# Nanobody substitutions against a conserved Lactobacillus crispatus protein

The target was a conserved protein from Lactobacillus crispatus.

Target sequence: MYKIVFYQDKNGRREVEEYLKRISSSKQLNDKRVAGKLCYQLELLELLGPQIEYPQARFLRGLKYPIWELRPLPERVFFIAWQKDNFVLLSHYTKDQNKTDIKQLNHAIRLADDWFERFGK

Starting nanobody, numbered sequentially along the chain: QVQLQESGGGLVQAGGSLRLSCAASERSGSINMMGWYRQAPGKEREFVATIIFRDFTNYADSVKGRFTISRDNAKNTVYLQMNSLKPEDTAVYYCAALAVRDDDAEEYWGQGTQVTVSS

A model of the two together, with the target as the first chain:
Amino acid sequence: MYKIVFYQDKNGRREVEEYLKRISSSKQLNDKRVAGKLCYQLELLELLGPQIEYPQARFLRGLKYPIWELRPLPERVFFIAWQKDNFVLLSHYTKDQNKTDIKQLNHAIRLADDWFERFGK
Amino acid sequence: QVQLQESGGGLVQAGGSLRLSCAASERSGSINMMGWYRQAPGKEREFVATIIFRDFTNYADSVKGRFTISRDNAKNTVYLQMNSLKPEDTAVYYCAALAVRDDDAEEYWGQGTQVTVSS
Repeated sequence: MYKIVFYQDKNGRREVEEYLKRISSSKQLNDKRVAGKLCYQLELLELLGPQIEYPQARFLRGLKYPIWELRPLPERVFFIAWQKDNFVLLSHYTKDQNKTDIKQLNHAIRLADDWFERFGK
Repeated sequence: QVQLQESGGGLVQAGGSLRLSCAASERSGSINMMGWYRQAPGKEREFVATIIFRDFTNYADSVKGRFTISRDNAKNTVYLQMNSLKPEDTAVYYCAALAVRDDDAEEYWGQGTQVTVSS
């Protein structure tokens, strides 16, 4: 069993945790569907860890850190492996353009930088 | 198909407690999210609490610190412990579940249980 950790920055912002709370209590059916998909994928991640398969998650190659994305479509959630049995959920976004993806990926890398600086690899 | 059955409602004096239960029967998918909603006469149905992903819980501001949601996975049952009840908590309480099948999510609702809090 693996543990899921929600990233919290030094200003107290918990982007993914706050997002999950918001969409799970939403009246909009599309938000509830994303919440259900994300919860399912998090359960798989706890069970399977790095053996989690596409299309539920995808490993992103060629980056400073071993960053993955969960795919509760149309949303994405970036996460990293940390200290063997932990996964840290960093950020989320709605995919619609290539520039947006690059900006969001750089954001996730900055959050990973902060996490490792504060808590170690 | 998922069927949800609420129980535990009733009449209670202000300051009292009730425990609601919601049992989920036979299902064709994985239930990943269960929760409670309520509807007072003449008002829209409103969110009360959810429990998702193991024990991740979320509460409406109006019930934080007074209500506790919990789950018994062995019985496929979710509970709502309601303490320090107020007349404004009077409503029909509905259990809801969201199940994921393939790449689709389906929402299921119970028939509701009445909670009445007298002053």

All structures and outcomes here came from computed predictions, not from measurements.

## Ala105 to Trp

Replacing the binder's Ala105 with Trp in CDR3 reduced predicted binding. Alanine had rested against the target's Arg33, and the mutant could not be modelled reliably. The indole may have been too bulky for this position.

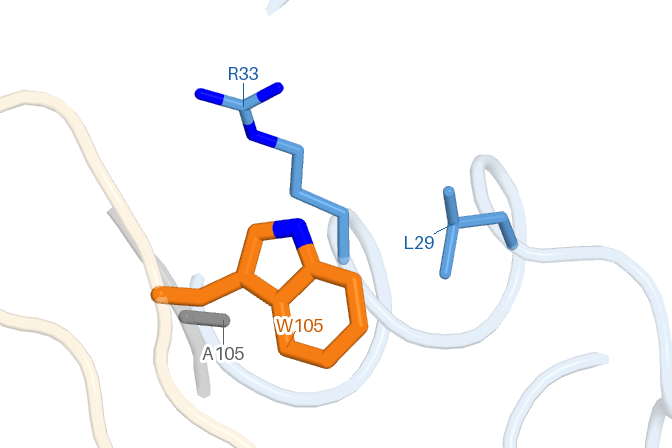
Ala105 to Trp near target Leu29 and Arg33, with the old side chain gray, the new one orange and target residues blue. Dashes in these pictures mark polar contacts in a single prediction; the discussion ignores those that don't recur across predictions.

## Leu98 to Glu

The CDR3 mutant Leu98 to Glu ranked far worse than the running best. Leucine had lain against target Lys32 and Gly36, and no dependable structure emerged with glutamate. Burying a carboxylate plausibly cost more than the nearby lysine could repay.

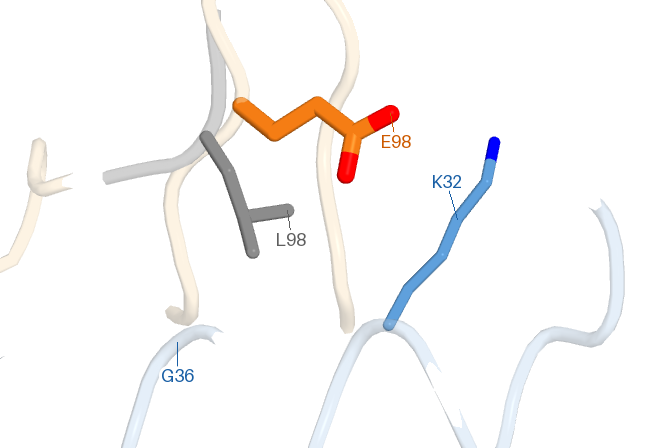
Leu98 to Glu, shown with target Lys32 and Gly36.

## Ala105 to Glu

Computed binding went down with Ala105 to Glu. Although alanine's partner, target Arg33, could in principle pair with an acid, the mutant's placement was uncertain. Together with the tryptophan result, this suggested that a small side chain suited the position.

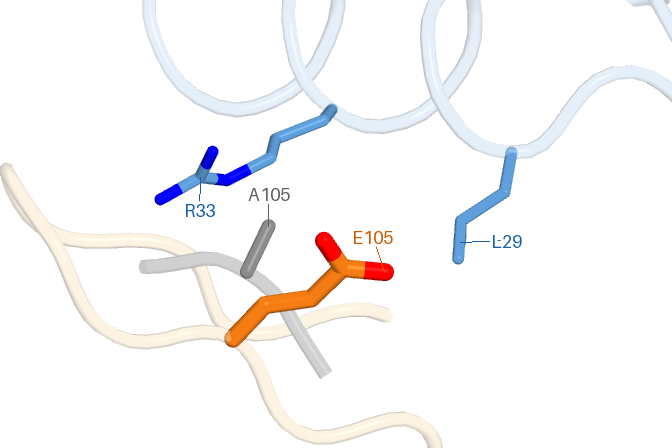
Ala105 to Glu beside target Leu29 and Arg33.

## Ser30 to His

Ser30 to His in CDR1 left predicted binding essentially unchanged, and serine was retained. Serine had only grazed target Glu43, whereas histidine leaned on target Tyr40. Binder Asn32 traded its hydrogen bond to Glu43 for one to the target's Gly36 backbone, and binder Glu107 reached target Leu29. These shifts apparently brought no net benefit.

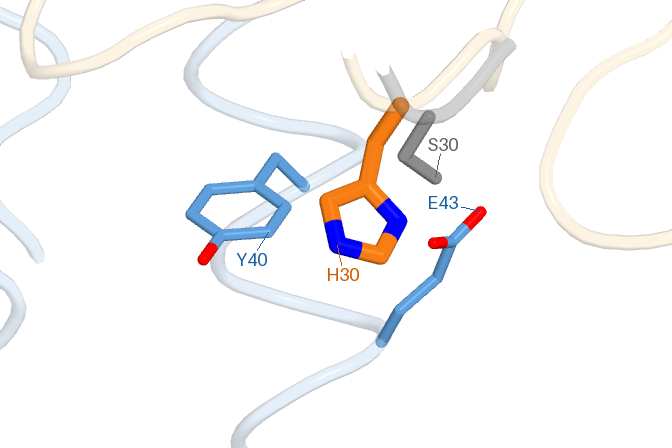
Ser30 to His with target Tyr40 and Glu43.

## Arg54 to Tyr

With Arg54 to Tyr in CDR2, the design ranked worse. Arginine had formed a salt bridge with target Glu46. Tyrosine still packed against that glutamate and hydrogen-bonded both to it and to the target's Tyr2 backbone, but these neutral bonds seemingly did not replace the charge pair.

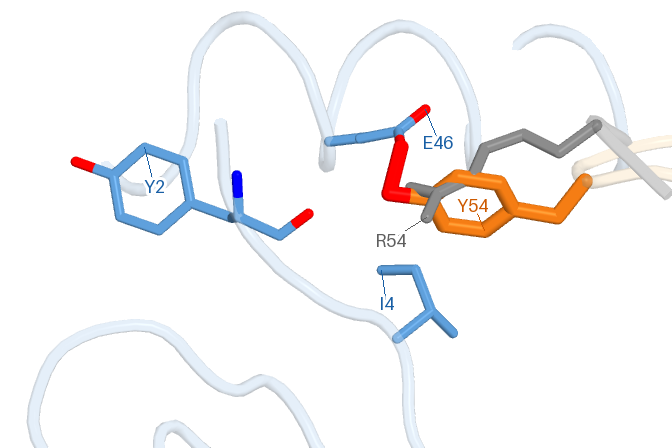
Arg54 to Tyr near target Tyr2, Ile4 and Glu46.

## Thr50 to Arg

The CDR2 substitution Thr50 to Arg lowered computed binding. Threonine had made only marginal contact with target Ser24, and the mutant gave no trustworthy arrangement. A light contact evidently did not guarantee room for a long, charged side chain.

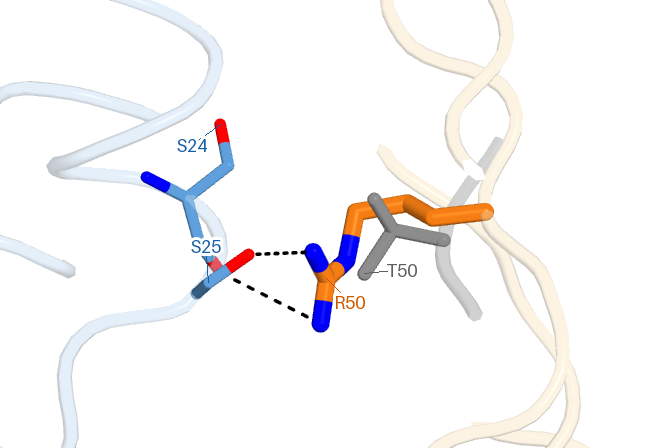
Thr50 to Arg beside target Ser24 and Ser25.

## Phe53 to Lys

Predicted binding fell sharply with Phe53 to Lys in CDR2. The ring had sat against target Ile4, Leu42, Glu43 and Glu46, while lysine could not be placed with confidence. Despite its acidic residues, this patch appeared to favor a nonpolar partner.

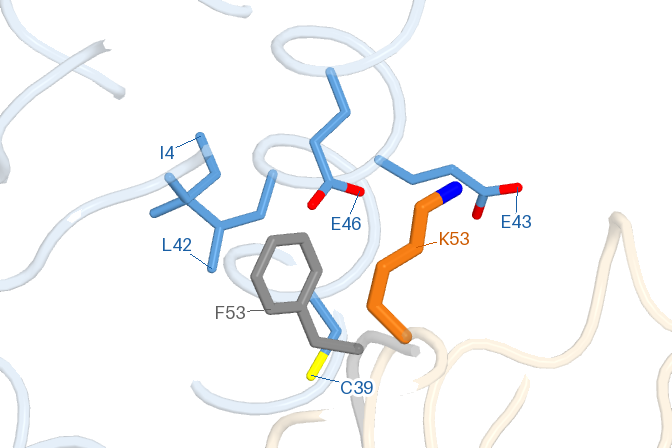
Phe53 to Lys among target Ile4, Cys39, Leu42, Glu43 and Glu46.

## Leu98 to Gly

Leu98 to Gly ranked worse than the running best. It removed the side chain that had covered target Lys32 and Gly36, and the resulting complex was uncertain. As glutamate had fared worse still, both lost packing and added charge probably mattered here.

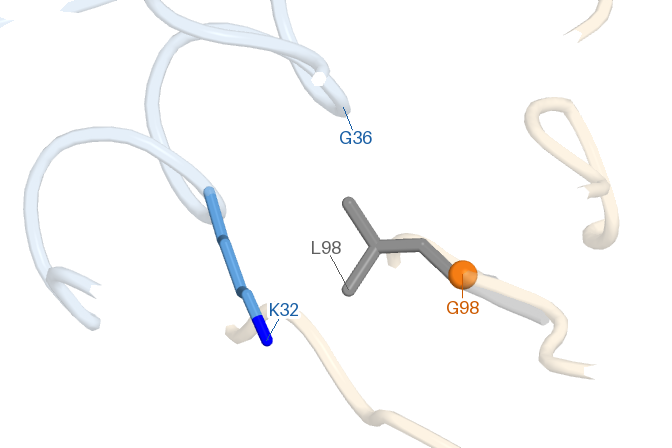
Leu98 to Gly with target Lys32 and Gly36.

## Phe56 to Pro

Changing Phe56 to Pro in CDR2 greatly reduced predicted binding. Phenylalanine had touched target Phe6, Glu17, Leu20 and Lys21, and no reliable model of the mutant was obtained. Proline may have lacked the reach for this surface or distorted the loop.

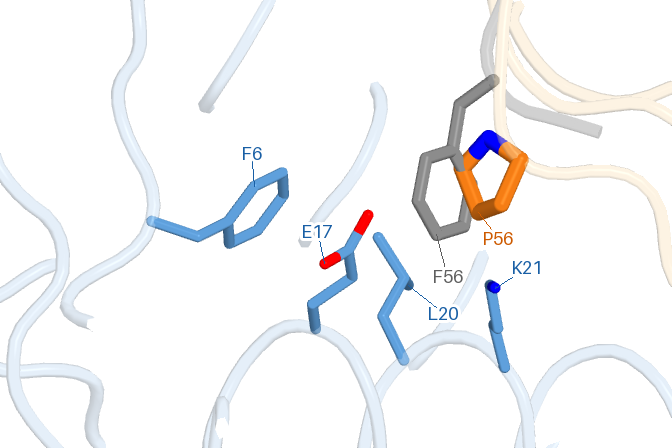
Phe56 to Pro near target Phe6, Glu17, Leu20 and Lys21.

## Asn32 to Thr

The CDR1 mutant Asn32 to Thr ranked better and replaced the starting design as the running best. Asparagine had contacted target Tyr40 and hydrogen-bonded to Glu43. Threonine bonded instead to the target's Gly36 backbone and packed against Cys39 and Tyr40. Binder Val100 also gained contact with target Lys37, and binder Glu107 with target Leu29. The compact side chain may have helped the loops settle on this helix.

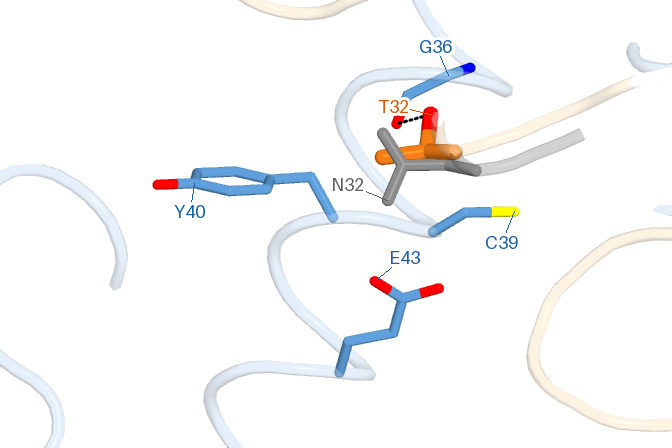
Asn32 to Thr with target Gly36, Cys39, Tyr40 and Glu43.

## Val100 to Asp

Val100 to Asp in CDR3 sent computed binding steeply down. Valine had covered target Gly36, Lys37 and Tyr40, and the mutant's binding mode was unresolved. Aspartate is costly to strip of water, which probably made it a poor match for a surface formed partly by glycine and an aromatic ring.

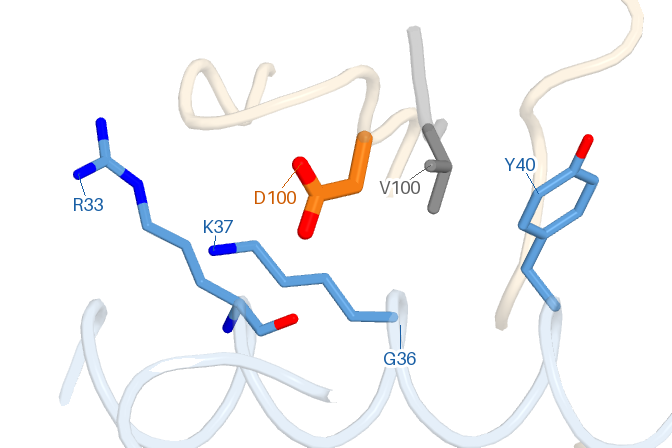
Val100 to Asp near target Arg33, Gly36, Lys37 and Tyr40.

## Phe56 to Met

Changing Phe56 to Met greatly improved predicted binding, and the substitution was carried forward. In the running best, phenylalanine had touched only target Glu17 and Leu20, whereas methionine met Phe6, Glu17 and Lys21. A long, flexible nonpolar chain may have fitted better than either phenylalanine or proline, although the contacts alone did not explain the size of the gain.

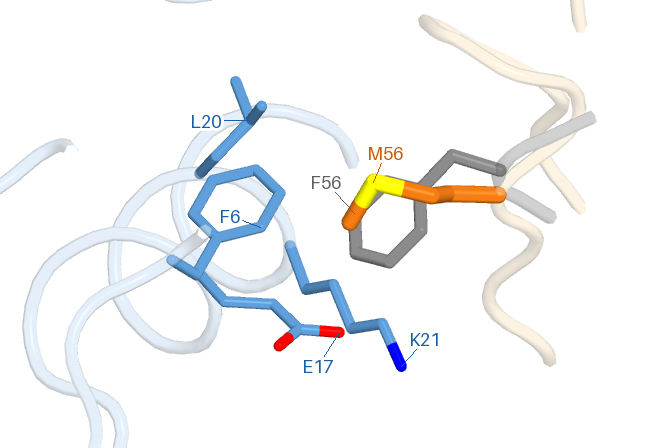
Phe56 to Met among target Phe6, Glu17, Leu20 and Lys21.

## Thr32 to Leu

Predicted binding was reduced by Thr32 to Leu. Leucine lay against target Cys39, Tyr40 and Glu43 but lacked threonine's hydrogen bond to the Gly36 backbone. Binder Ser30, Ile52 and Val100 also lost contact with target Tyr40, Cys39 and Lys37, respectively. This wider loosening may have contributed to the decline.

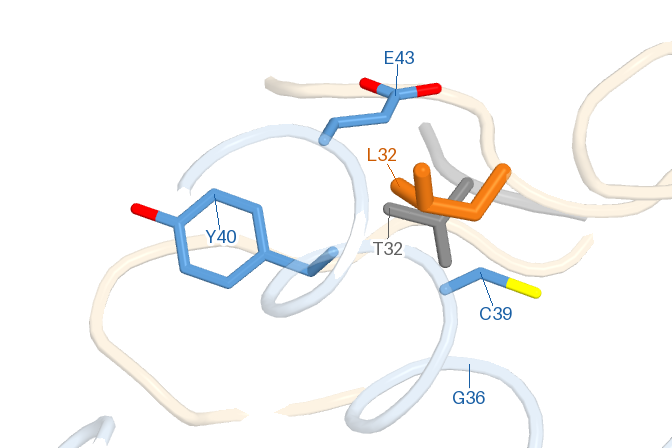
Thr32 to Leu beside target Gly36, Cys39, Tyr40 and Glu43.

## Phe53 to Leu

The Phe53 to Leu mutant ranked worse. Leucine kept the contacts with target Cys39 and Leu42 but no longer reached Ile4, Glu43 or Glu46, and binder Ser30 came away from target Tyr40. Read alongside the larger drop with lysine, this suggested that the site rewarded both nonpolar character and the breadth of a ring.

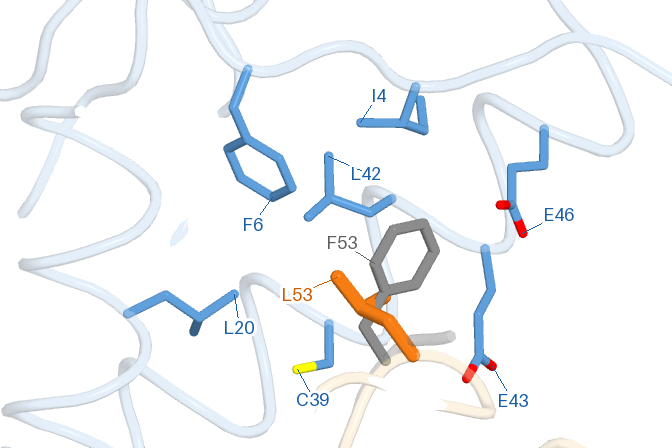
Phe53 to Leu with target residues including Ile4, Cys39, Leu42, Glu43 and Glu46.

## Thr57 to Ala

Computed binding held about level with Thr57 to Ala in CDR2, and the substitution was not kept. Threonine had merely brushed target Lys21, and alanine made no consistent contact, so the position appeared to contribute little.

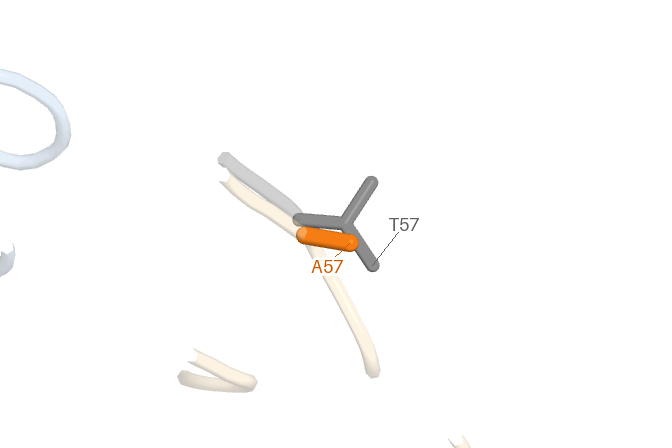
Thr57 to Ala, with no target residue close enough to be drawn.

## Ile52 to Phe

Computed binding went up with Ile52 to Phe in CDR2, making this mutant the running best. Phenylalanine preserved isoleucine's contacts with target Leu20, Ser24 and Cys39 and extended to Lys21, while binder Ala105 gained contact with target Lys37. The larger side chain probably filled the space between these helical residues more completely.

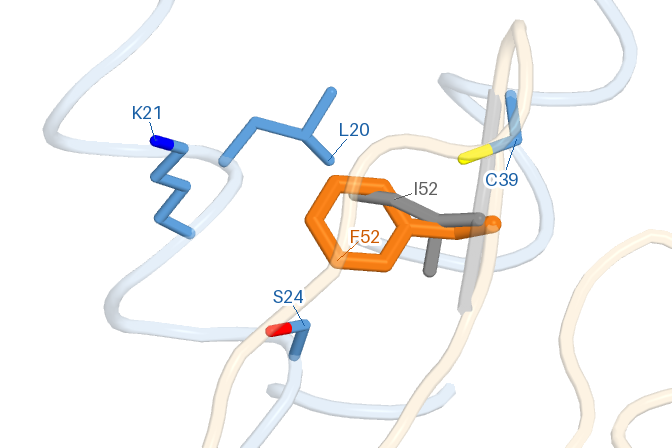
Ile52 to Phe among target Leu20, Lys21, Ser24 and Cys39.

## Thr32 to Tyr

Thr32 to Tyr ranked about the same as the running best, so threonine stayed. Tyrosine gave up the hydrogen bond to the target's Gly36 backbone and packed against Cys39, Tyr40 and Glu43, while binder Ser30 lost its Tyr40 contact. Leucine had touched the same residues but disturbed more neighbors. Packing could perhaps offset the missing bond when the surrounding interface remained largely intact.

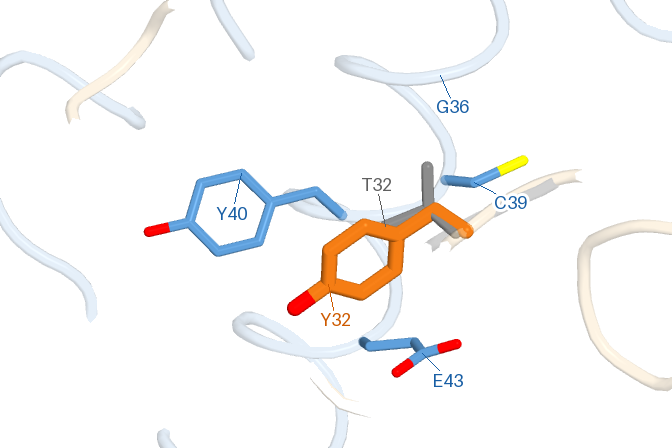
Thr32 to Tyr near target Gly36, Cys39, Tyr40 and Glu43.

## Final design and predicted preferences

The best design combined Asn32 to Thr, Ile52 to Phe and Phe56 to Met. It ranked far better than the start, and its interface was predicted with confidence.

Final sequence: QVQLQESGGGLVQAGGSLRLSCAASERSGSITMMGWYRQAPGKEREFVATIFFRDMTNYADSVKGRFTISRDNAKNTVYLQMNSLKPEDTAVYYCAALAVRDDDAEEYWGQGTQVTVSS

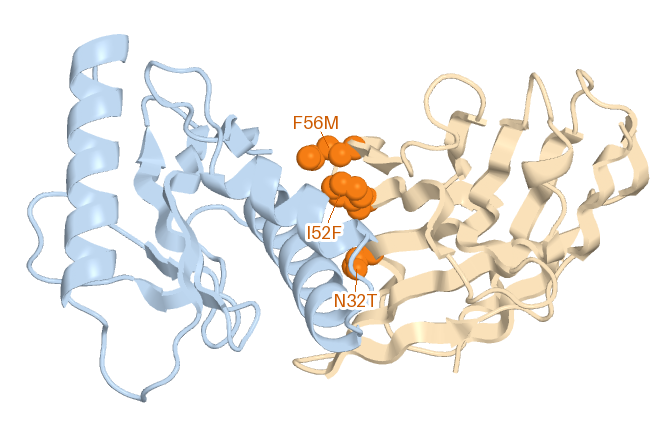
The final complex, with the target pale blue, the binder pale orange and side chains that differ from the start as orange spheres.

The predictions favored a nonpolar core in the binder's CDR2: aromatic Phe52 against target Leu20 and Cys39, aromatic Phe53 against target Ile4 and Leu42, and flexible Met56 against target Phe6, Glu17 and Lys21. In CDR3, they favored aliphatic Leu98 and Val100 around target Gly36, with a small Ala105 beside target Arg33. In CDR1, Thr32 suited the Gly36 backbone, although tyrosine did about as well.

Polar contacts completed the modelled interface. Binder Arg54 paired with target Glu46 and was preferred to tyrosine. Binder Glu107 and Tyr37 engaged target Lys32, and binder Asn58 hydrogen-bonded to target Ser24, Ser25 and the Lys21 backbone, though these binder positions were not varied.

The predictions most strongly disfavored charge at packing positions (lysine at 53, glutamate at 98 and aspartate at 100), even with opposite charges nearby, as well as proline at 56. They also argued against arginine at 50, tryptophan or glutamate at 105, leucine at 32, and smaller side chains at 53 or 98.